Interviewer: Which surface of the target does this nanobody cover?

Designer: It covers two helices and their neighboring loops on the biopolymer transporter ExbD from Chloroflexota. All structures and outcomes here come from a computational model judging predicted interfaces, not from measurement.

Interviewer: The target sequence is: MMSNNPDDFRIQSFDTPKLYELRVDGRLGRESASWFEDMTLTVDESTSPVQTVIQGHIRDEAALYGLISRIRDLGLTLLSVNRVEKEEDS

The starting nanobody is: QVQLQESGGGLVQAGGSLRLSCAASGYTSSIVLTGWYRQAPGKEREFVAAILRSGNTKYADSVKGRFTISRDNAKNTVYLQMNSLKPEDTAVYYCAAESSGYGAFEYWGQGTQVTVSS

Backbone model:
């Protein structure tokens, strides 16, 4: 018999912001970077061409899609979106 | 190439309003970001407001609630509505545009003077 307990569908809470890493092709200009002041921006020079890594905690799915739309609206090329696993190995 | 032409500056009394216009011509479909900056005598140029191609906006704290940036895509024109003007808003106002999120602002207008008398 399959469980239809509603609590089984709530075991994965969205109450906690999740750490995301978004990668954009190339280096961001100064003004474009200013639209991501709530994030950590670094340049990964180990790739060719270089990539901008935008990393930070994102509260919910709507905020994630908002960030993706901002990247598109600035004419940037989005390469990847990854949720970073927790650093709980300690 | 993109050319920007500001208009709408002038002299106004404190508490008054002005509407600045920034008309863009040339390869305007490439513009992703348009902004307004201002420079008072003896001061550094400072950010005022910006609008993305999508219509998303950003404002300096000093102008929030008083200034509104908007776009008319049919006219390739970005506006800055300035209400409740104060003497400290006195400056030359510059329109700037960026055609790629990878560069700095490439295109600047000539500037338009706004003078707010007390």
């Amino acid at each position: 018999m399959m469980s239809n307990n509603p609590d089984d569908f709530r075991i994965q809470s969205f109450d906690t912001p999740k750490l995301y890493e978004l990668r954009v092709d190339g280096r961001l200009g100064r003004e474009s970077a200013s639209w991501f002041e709530d994030m950590t921006l670094t340049v990964d020079e180990s790739t060719s061409p270089v990539q901008t890594v935008i990393q930070g905690h994102i509260r919910d799915e709507a905020a994630l899609y908002g960030l993706i739309s901002r990247i598109r609206d600035l004419g940037l090329t989005l390469l990847s979106v990854n949720r970073v696993e927790k650093e709980e190995d300690s | 190439q993109v050319q920007l032409q500001e208009s709408g500056g002038g002299l106004v009394q404190a508490g008054g309003s002005l509407r600045l216009s920034c008309a863009a011509s040339g390869y305007t479909s490439s513009i992703v970001l348009t902004g307004w900056y201002r420079q008072a005598p003896g001061k550094e140029r400072e950010f005022v407001a910006a609008i993305l191609r999508s219509g998303n906006t950003k404002y300096a704290d000093s102008v929030k609630g008083r200034f509104t940036i908007s776009r008319d895509n049919a006219k390739n024109t970005v506006y800055l509505q300035m209400n409740s003007l104060k003497p400290e808003d006195t400056a030359v106002y510059y329109c700037a545009a960026e055609s790629s999120g990878y560069g700095a602002f490439e295109y600047w207008g000539q500037g338009t003077q706004v003078t707010v008398s007390s």

Numbering is sequential along each chain, not by an antibody scheme. What does the first round, E98N in CDR3, do?

Designer: It is predicted to be tolerated, with no real gain, so the starting design remains the current lead. Binder E98 only grazes target E31 and S32, and asparagine makes no steady contact. New contacts from binder L33 and K58 to target E31 bring no net benefit.

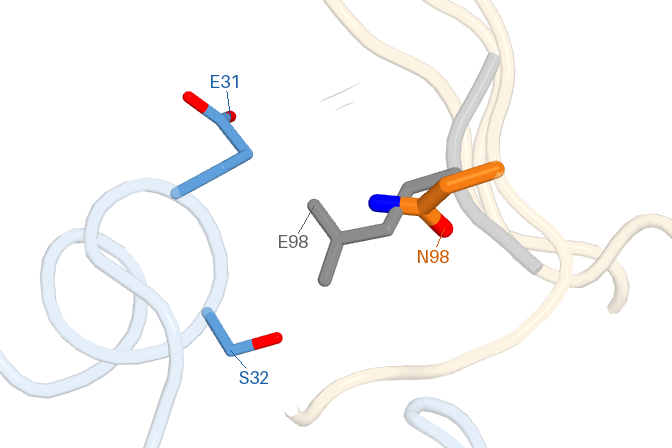
E98N beside target E31 and S32, with the old side chain gray, the new one orange and target residues blue. These views use one predicted model apiece and draw its polar contacts as dashes; a bond that most other predictions lack is treated as absent in the text.

Interviewer: What about S54G/N56R in CDR2?

Designer: The modelled interface improves, and both changes are kept. Glycine gives up the serine's hydrogen bond to target D73. But where N56 hardly reached the target, arginine lies against W35 and R70 and hydrogen-bonds to the G66 backbone, despite R70's like charge. Binder R53 also gains a bond to the target's R72 backbone. Arginine's reach may explain the gain, though neither change is tested alone.

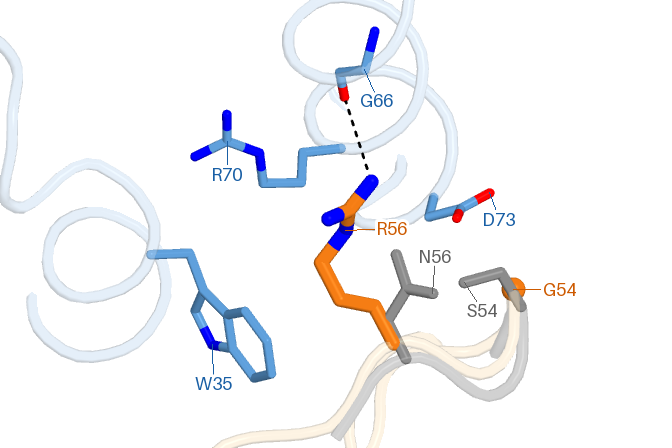
S54G/N56R with target W35, G66, R70 and D73.

Interviewer: And V32T/Y102Q/E106L, across CDR1 and CDR3?

Designer: It scores above the current lead and replaces it. Threonine keeps valine's contact with target L74 and adds a hydrogen bond to target S32. Q102 trades tyrosine's bonds to the target's D25 and T77 backbone for a backbone hydrogen bond with R27 and contact with P49. L106 rests on target E31, which the old glutamate may have repelled. The pose also shifts, pairing the backbones of binder R53 and G54 with that of target D73, so no single change can take the credit.

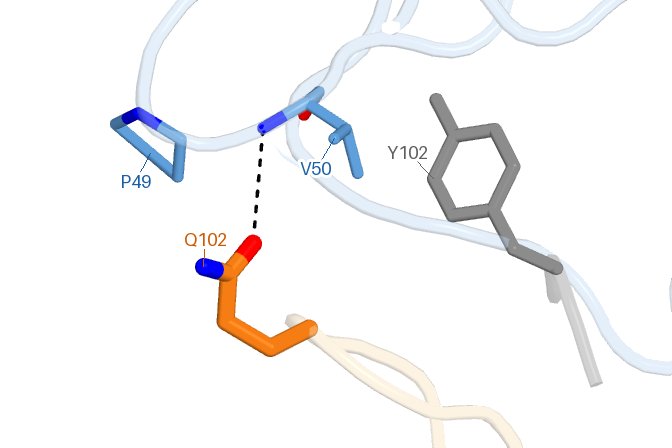
Y102Q with target P49 and V50, the old binder overlaid on the new pose.

Interviewer: How does L33F/G54S/R56L fare?

Designer: It is predicted to be very damaging, and no reliable pose emerges. In the current lead, binder L33 sits against target E31 and S32, while R56 forms a salt bridge with target D73 and a hydrogen bond with S69. Leucine can supply neither polar interaction, and phenylalanine may crowd position 33.

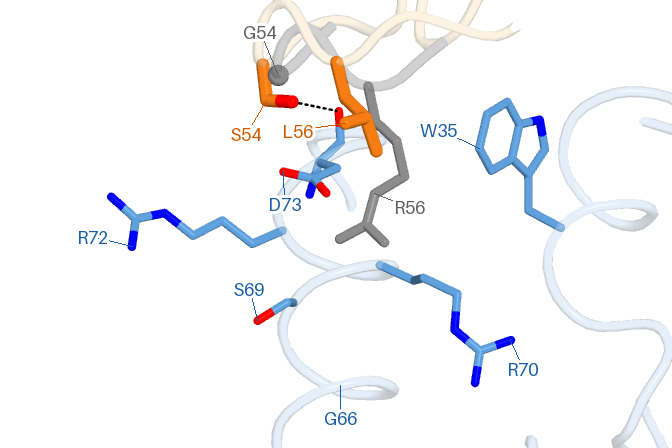
G54S/R56L with target W35, S69, R70 and D73.

Interviewer: What happens with L52R/R56L/A104I?

Designer: It scores far below the current lead. The model cannot place it confidently, so I can only infer from the old contacts. Binder L52 nestles against target W35, D73 and L74, a largely hydrophobic spot for a charge to enter. The R56 salt bridge goes too, and isoleucine may not fit where A104 meets target R27 and L28.

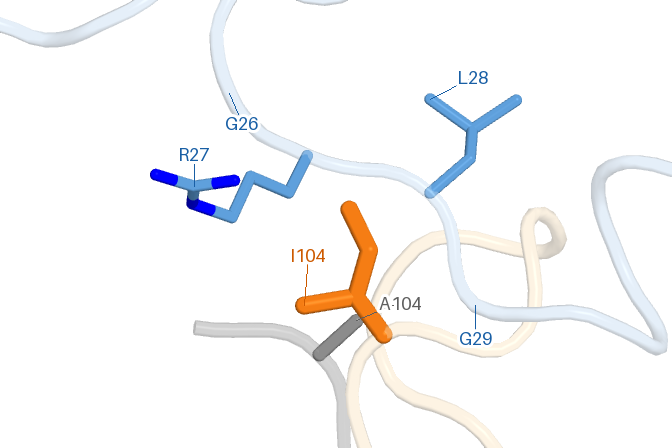
A104I overlaid on the earlier pose, with target G26, R27, L28 and G29.

Interviewer: And the round with T32Y/L33W/R56K?

Designer: It underperforms badly in silico, leaving the binding arrangement uncertain. Large rings replace the compact CDR1 residues facing target E31, S32 and L74, which suggests crowding. Lysine keeps the charge at binder position 56, but may not span target S69 and D73 as arginine's broad tip does.

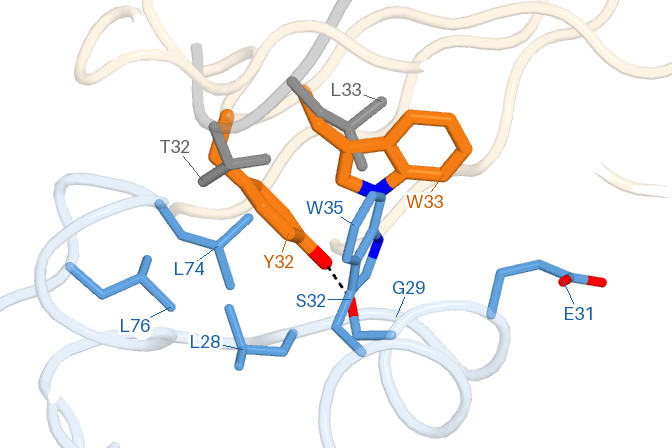
T32Y/L33W with target E31, S32, W35 and L74.

Interviewer: What comes of G101L/A104L/L106I, all in CDR3?

Designer: The modelled interface deteriorates sharply. Binder G101 pairs its backbone with that of target R27, whereas leucine holds no steady contact, and neighboring Q102 loses its bond to R27 too. Positions 104 and 106 now only brush the target. Small residues probably let the two loops come close enough for backbone bonding.

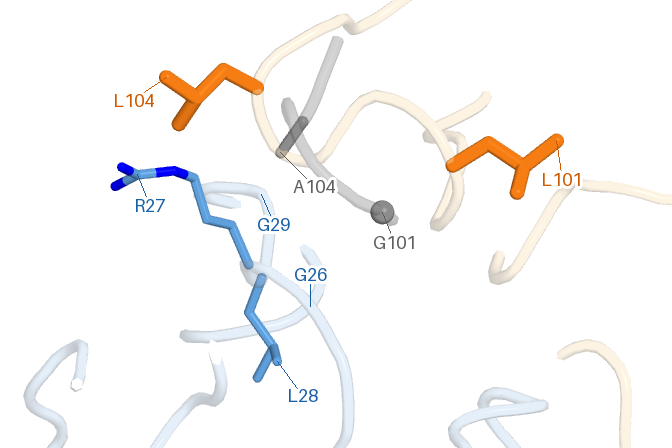
G101L/A104L with target G26, R27, L28 and G29.

Interviewer: How about R56H/G101Q/A104Y?

Designer: This set is predicted to destabilize the complex greatly. Histidine still touches target D73, but without the salt bridge or the bond to S69. Tyrosine lies on target G29 and R30 instead of R27 and L28, and both CDR3 hydrogen bonds to R27 again disappear. Either binder loop could account for the loss.

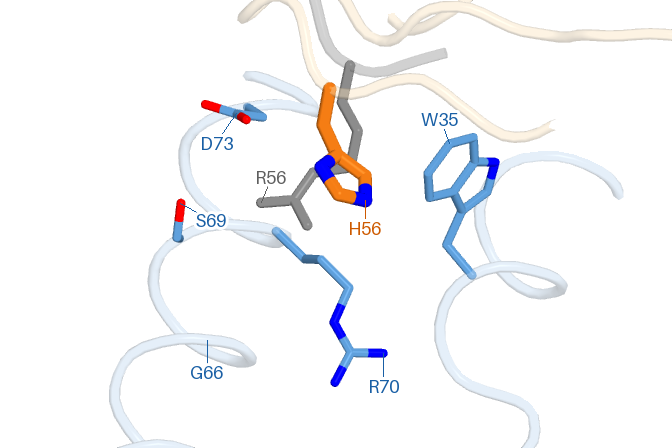
R56H with target W35, S69, R70 and D73.

Interviewer: Where does L33F/R56N/Q102Y land?

Designer: Far below the current lead, with no dependable pose. Asparagine is short and neutral, so it cannot replace arginine's salt bridge to target D73, and phenylalanine adds bulk beside target E31 and S32. Tyrosine occupied binder position 102 in earlier leads, but might not suit the shifted pose.

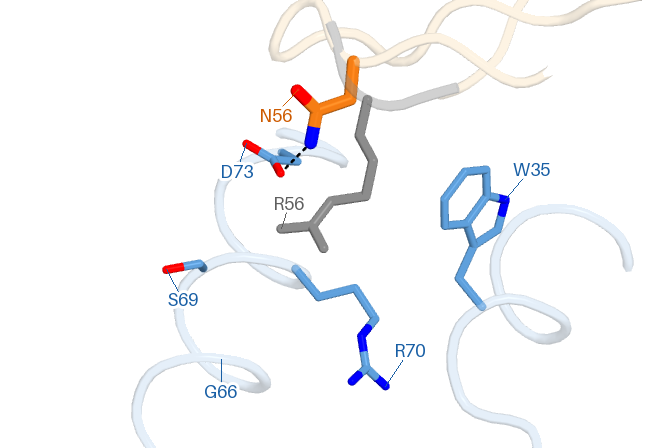
R56N with target W35, S69, R70 and D73.

Interviewer: And R53Y/K58I/Q102Y?

Designer: It is predicted to be severely damaging, and its placement is unresolved. In the current lead, binder R53 contacts target D73 and G75, K58 leans on target W35, and Q102 bonds to target R27. Removing two positive charges near an acidic patch may hurt, but the contacts don't identify a cause.

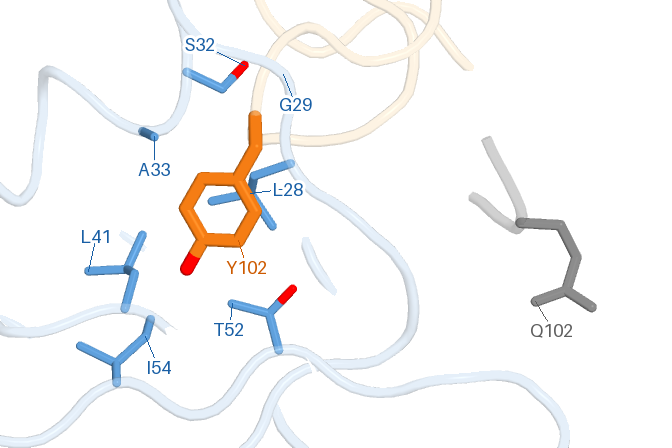
Q102Y overlaid on the earlier pose, with target L28, G29, S32 and A33.

Interviewer: What does G54F do in CDR2?

Designer: It is predicted to be advantageous and becomes the current lead. The backbone hydrogen bond to target D73 survives, and the new ring lies across target R72, D73 and G75. Glycine has no side chain to cover this helix end, so the added packing probably explains the gain.

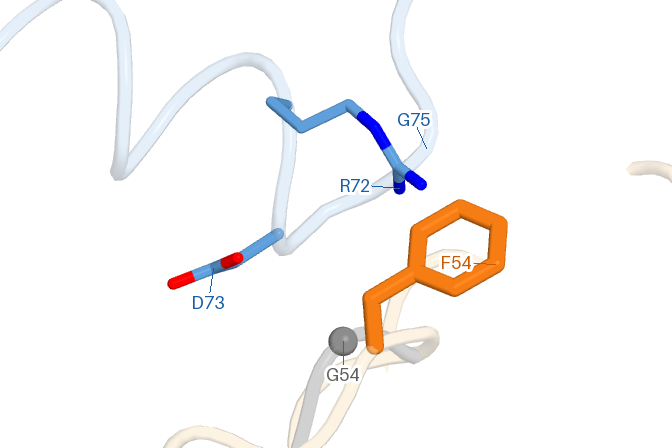
G54F with target R72, D73 and G75.

Interviewer: What about L52H/R53L, just beside it?

Designer: The pair underperforms by a wide margin in silico and yields no trustworthy pose. Histidine brings a polar ring to where leucine meets target W35 and L74. Binder R53 bonds to target D73 through its backbone, which leucine could also do, so position 52 is a plausible but unproven culprit.

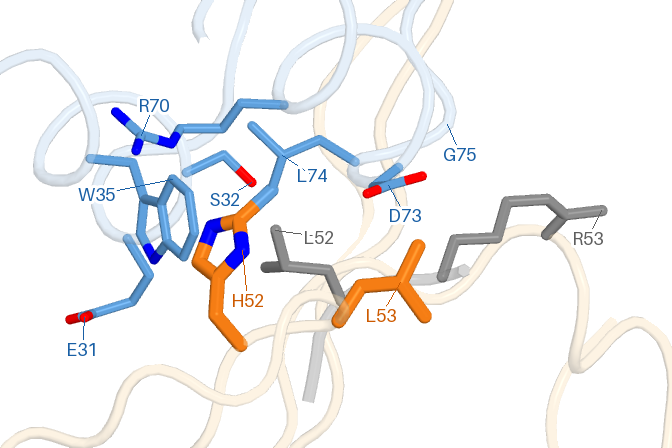
L52H/R53L with target W35, D73, L74 and G75.

Interviewer: And L52K alone?

Designer: That is predicted to destabilize the complex severely, with no convincing placement. This round isolates position 52. Burying a charged amine against target W35 and L74 is likely costly, since they offer little to replace the water it sheds.

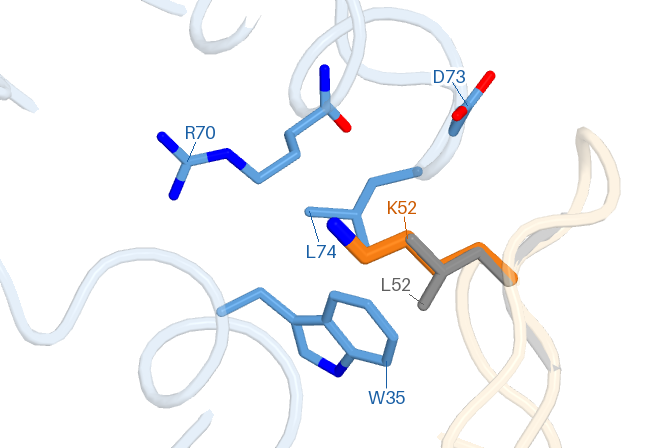
L52K overlaid on the earlier pose, with target W35, R70, D73 and L74.

Interviewer: How does I31R in CDR1 do?

Designer: It scores far below the current lead, and the model settles on no clear pose. Binder I31 only skims target L74, so the contacts don't explain such a large drop. Isoleucine might help shape the loop, but that is a guess.

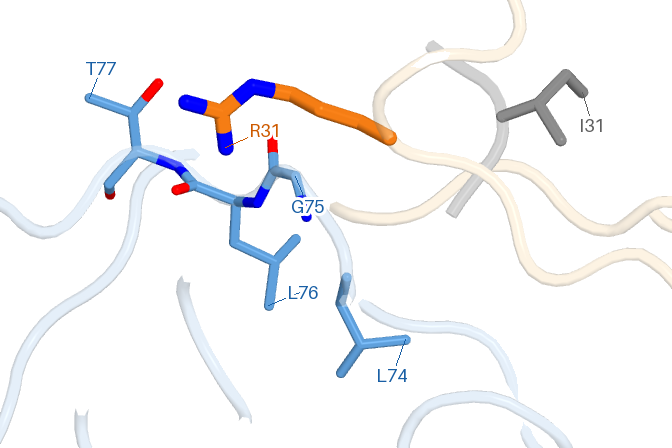
I31R overlaid on the earlier pose, with target L74, G75, L76 and T77.

Interviewer: What follows from L52M?

Designer: The modelled interface deteriorates, though less than with lysine. Methionine touches the same target residues as leucine: W35, D73 and L74. Staying hydrophobic seems to preserve the pose, while leucine's branched, less flexible shape may fit more snugly.

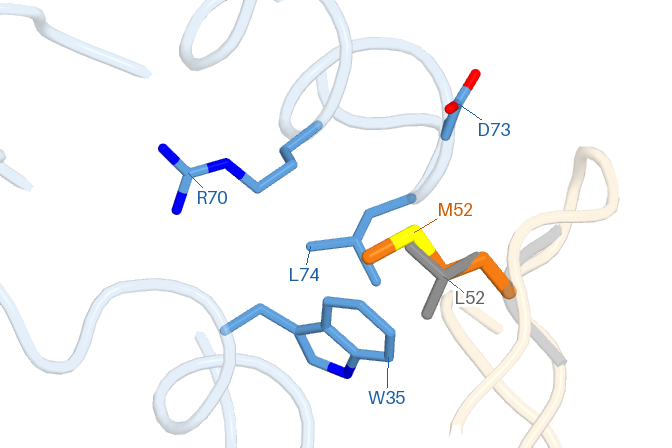
L52M with target W35, R70, D73 and L74.

Interviewer: And S99W in CDR3?

Designer: It scores about level with the current lead and isn't kept. Serine lightly touches target G29, tryptophan finds no steady partner, and binder A104 loses its contact with target L28. The ring presumably points away from the interface.

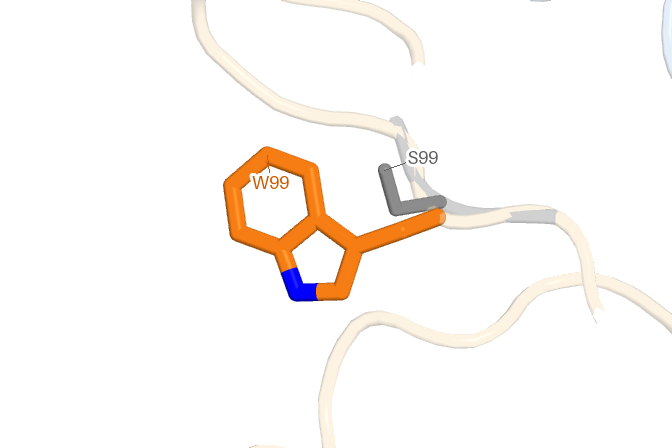
S99W, with no target residue close enough to be drawn.

Interviewer: What about T32I/L33W/G101D?

Designer: It is predicted to be highly damaging. Isoleucine contacts target L74 and L76 but loses threonine's hydrogen bond to target S32. Tryptophan bonds to that serine and reaches target E31, W35 and L74. However, aspartate loses glycine's backbone bond to target R27, binder E98 lets go of target G29 and R30, and binder R56 leaves target W35. The extra CDR1 packing apparently cannot offset these losses.

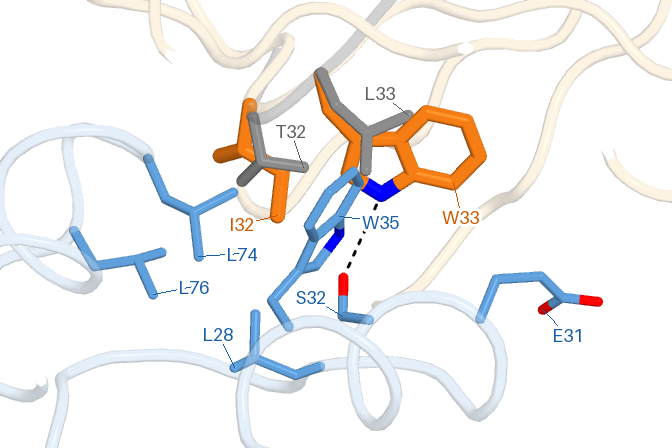
T32I/L33W with target E31, S32, W35, L74 and L76.

Interviewer: Which design is best overall?

Designer: The one carrying V32T/S54F/N56R/Y102Q/E106L, which far outperforms the start in silico. Its sequence is: QVQLQESGGGLVQAGGSLRLSCAASGYTSSITLTGWYRQAPGKEREFVAAILRFGRTKYADSVKGRFTISRDNAKNTVYLQMNSLKPEDTAVYYCAAESSGQGAFLYWGQGTQVTVSS

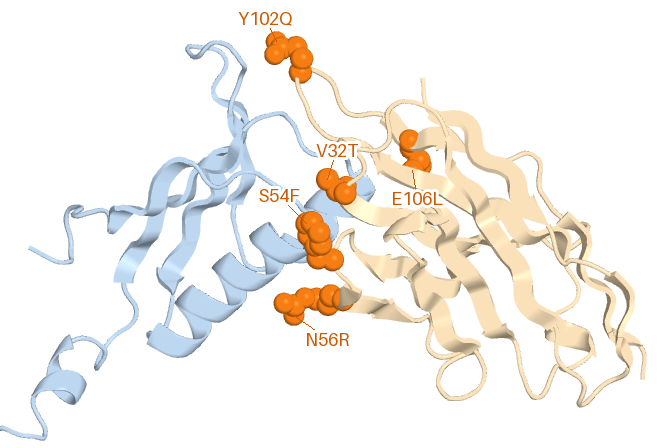
The final complex, with the target pale blue, the binder pale orange and side chains that differ from the start as orange spheres.

Interviewer: So what does this target want from a binder?

Designer: In CDR2, the predictions favor leucine at 52 against target W35 and L74, phenylalanine at 54 over target R72, D73 and G75, and arginine at 56 reaching target S69 and D73. Around target E31 and S32, they favor compact T32 and L33, hydrogen bonds from binder Y37 and E98, and leucine at 106. Along the target's R27 loop, they favor small G101 and A104, with Q102 adding a backbone bond.

They argue against charge or even methionine at binder position 52, and against arginine at 31. Bulk at 32, 33, 101 or 104 and replacement of R56 also look unfavorable, though that evidence comes only from combined changes.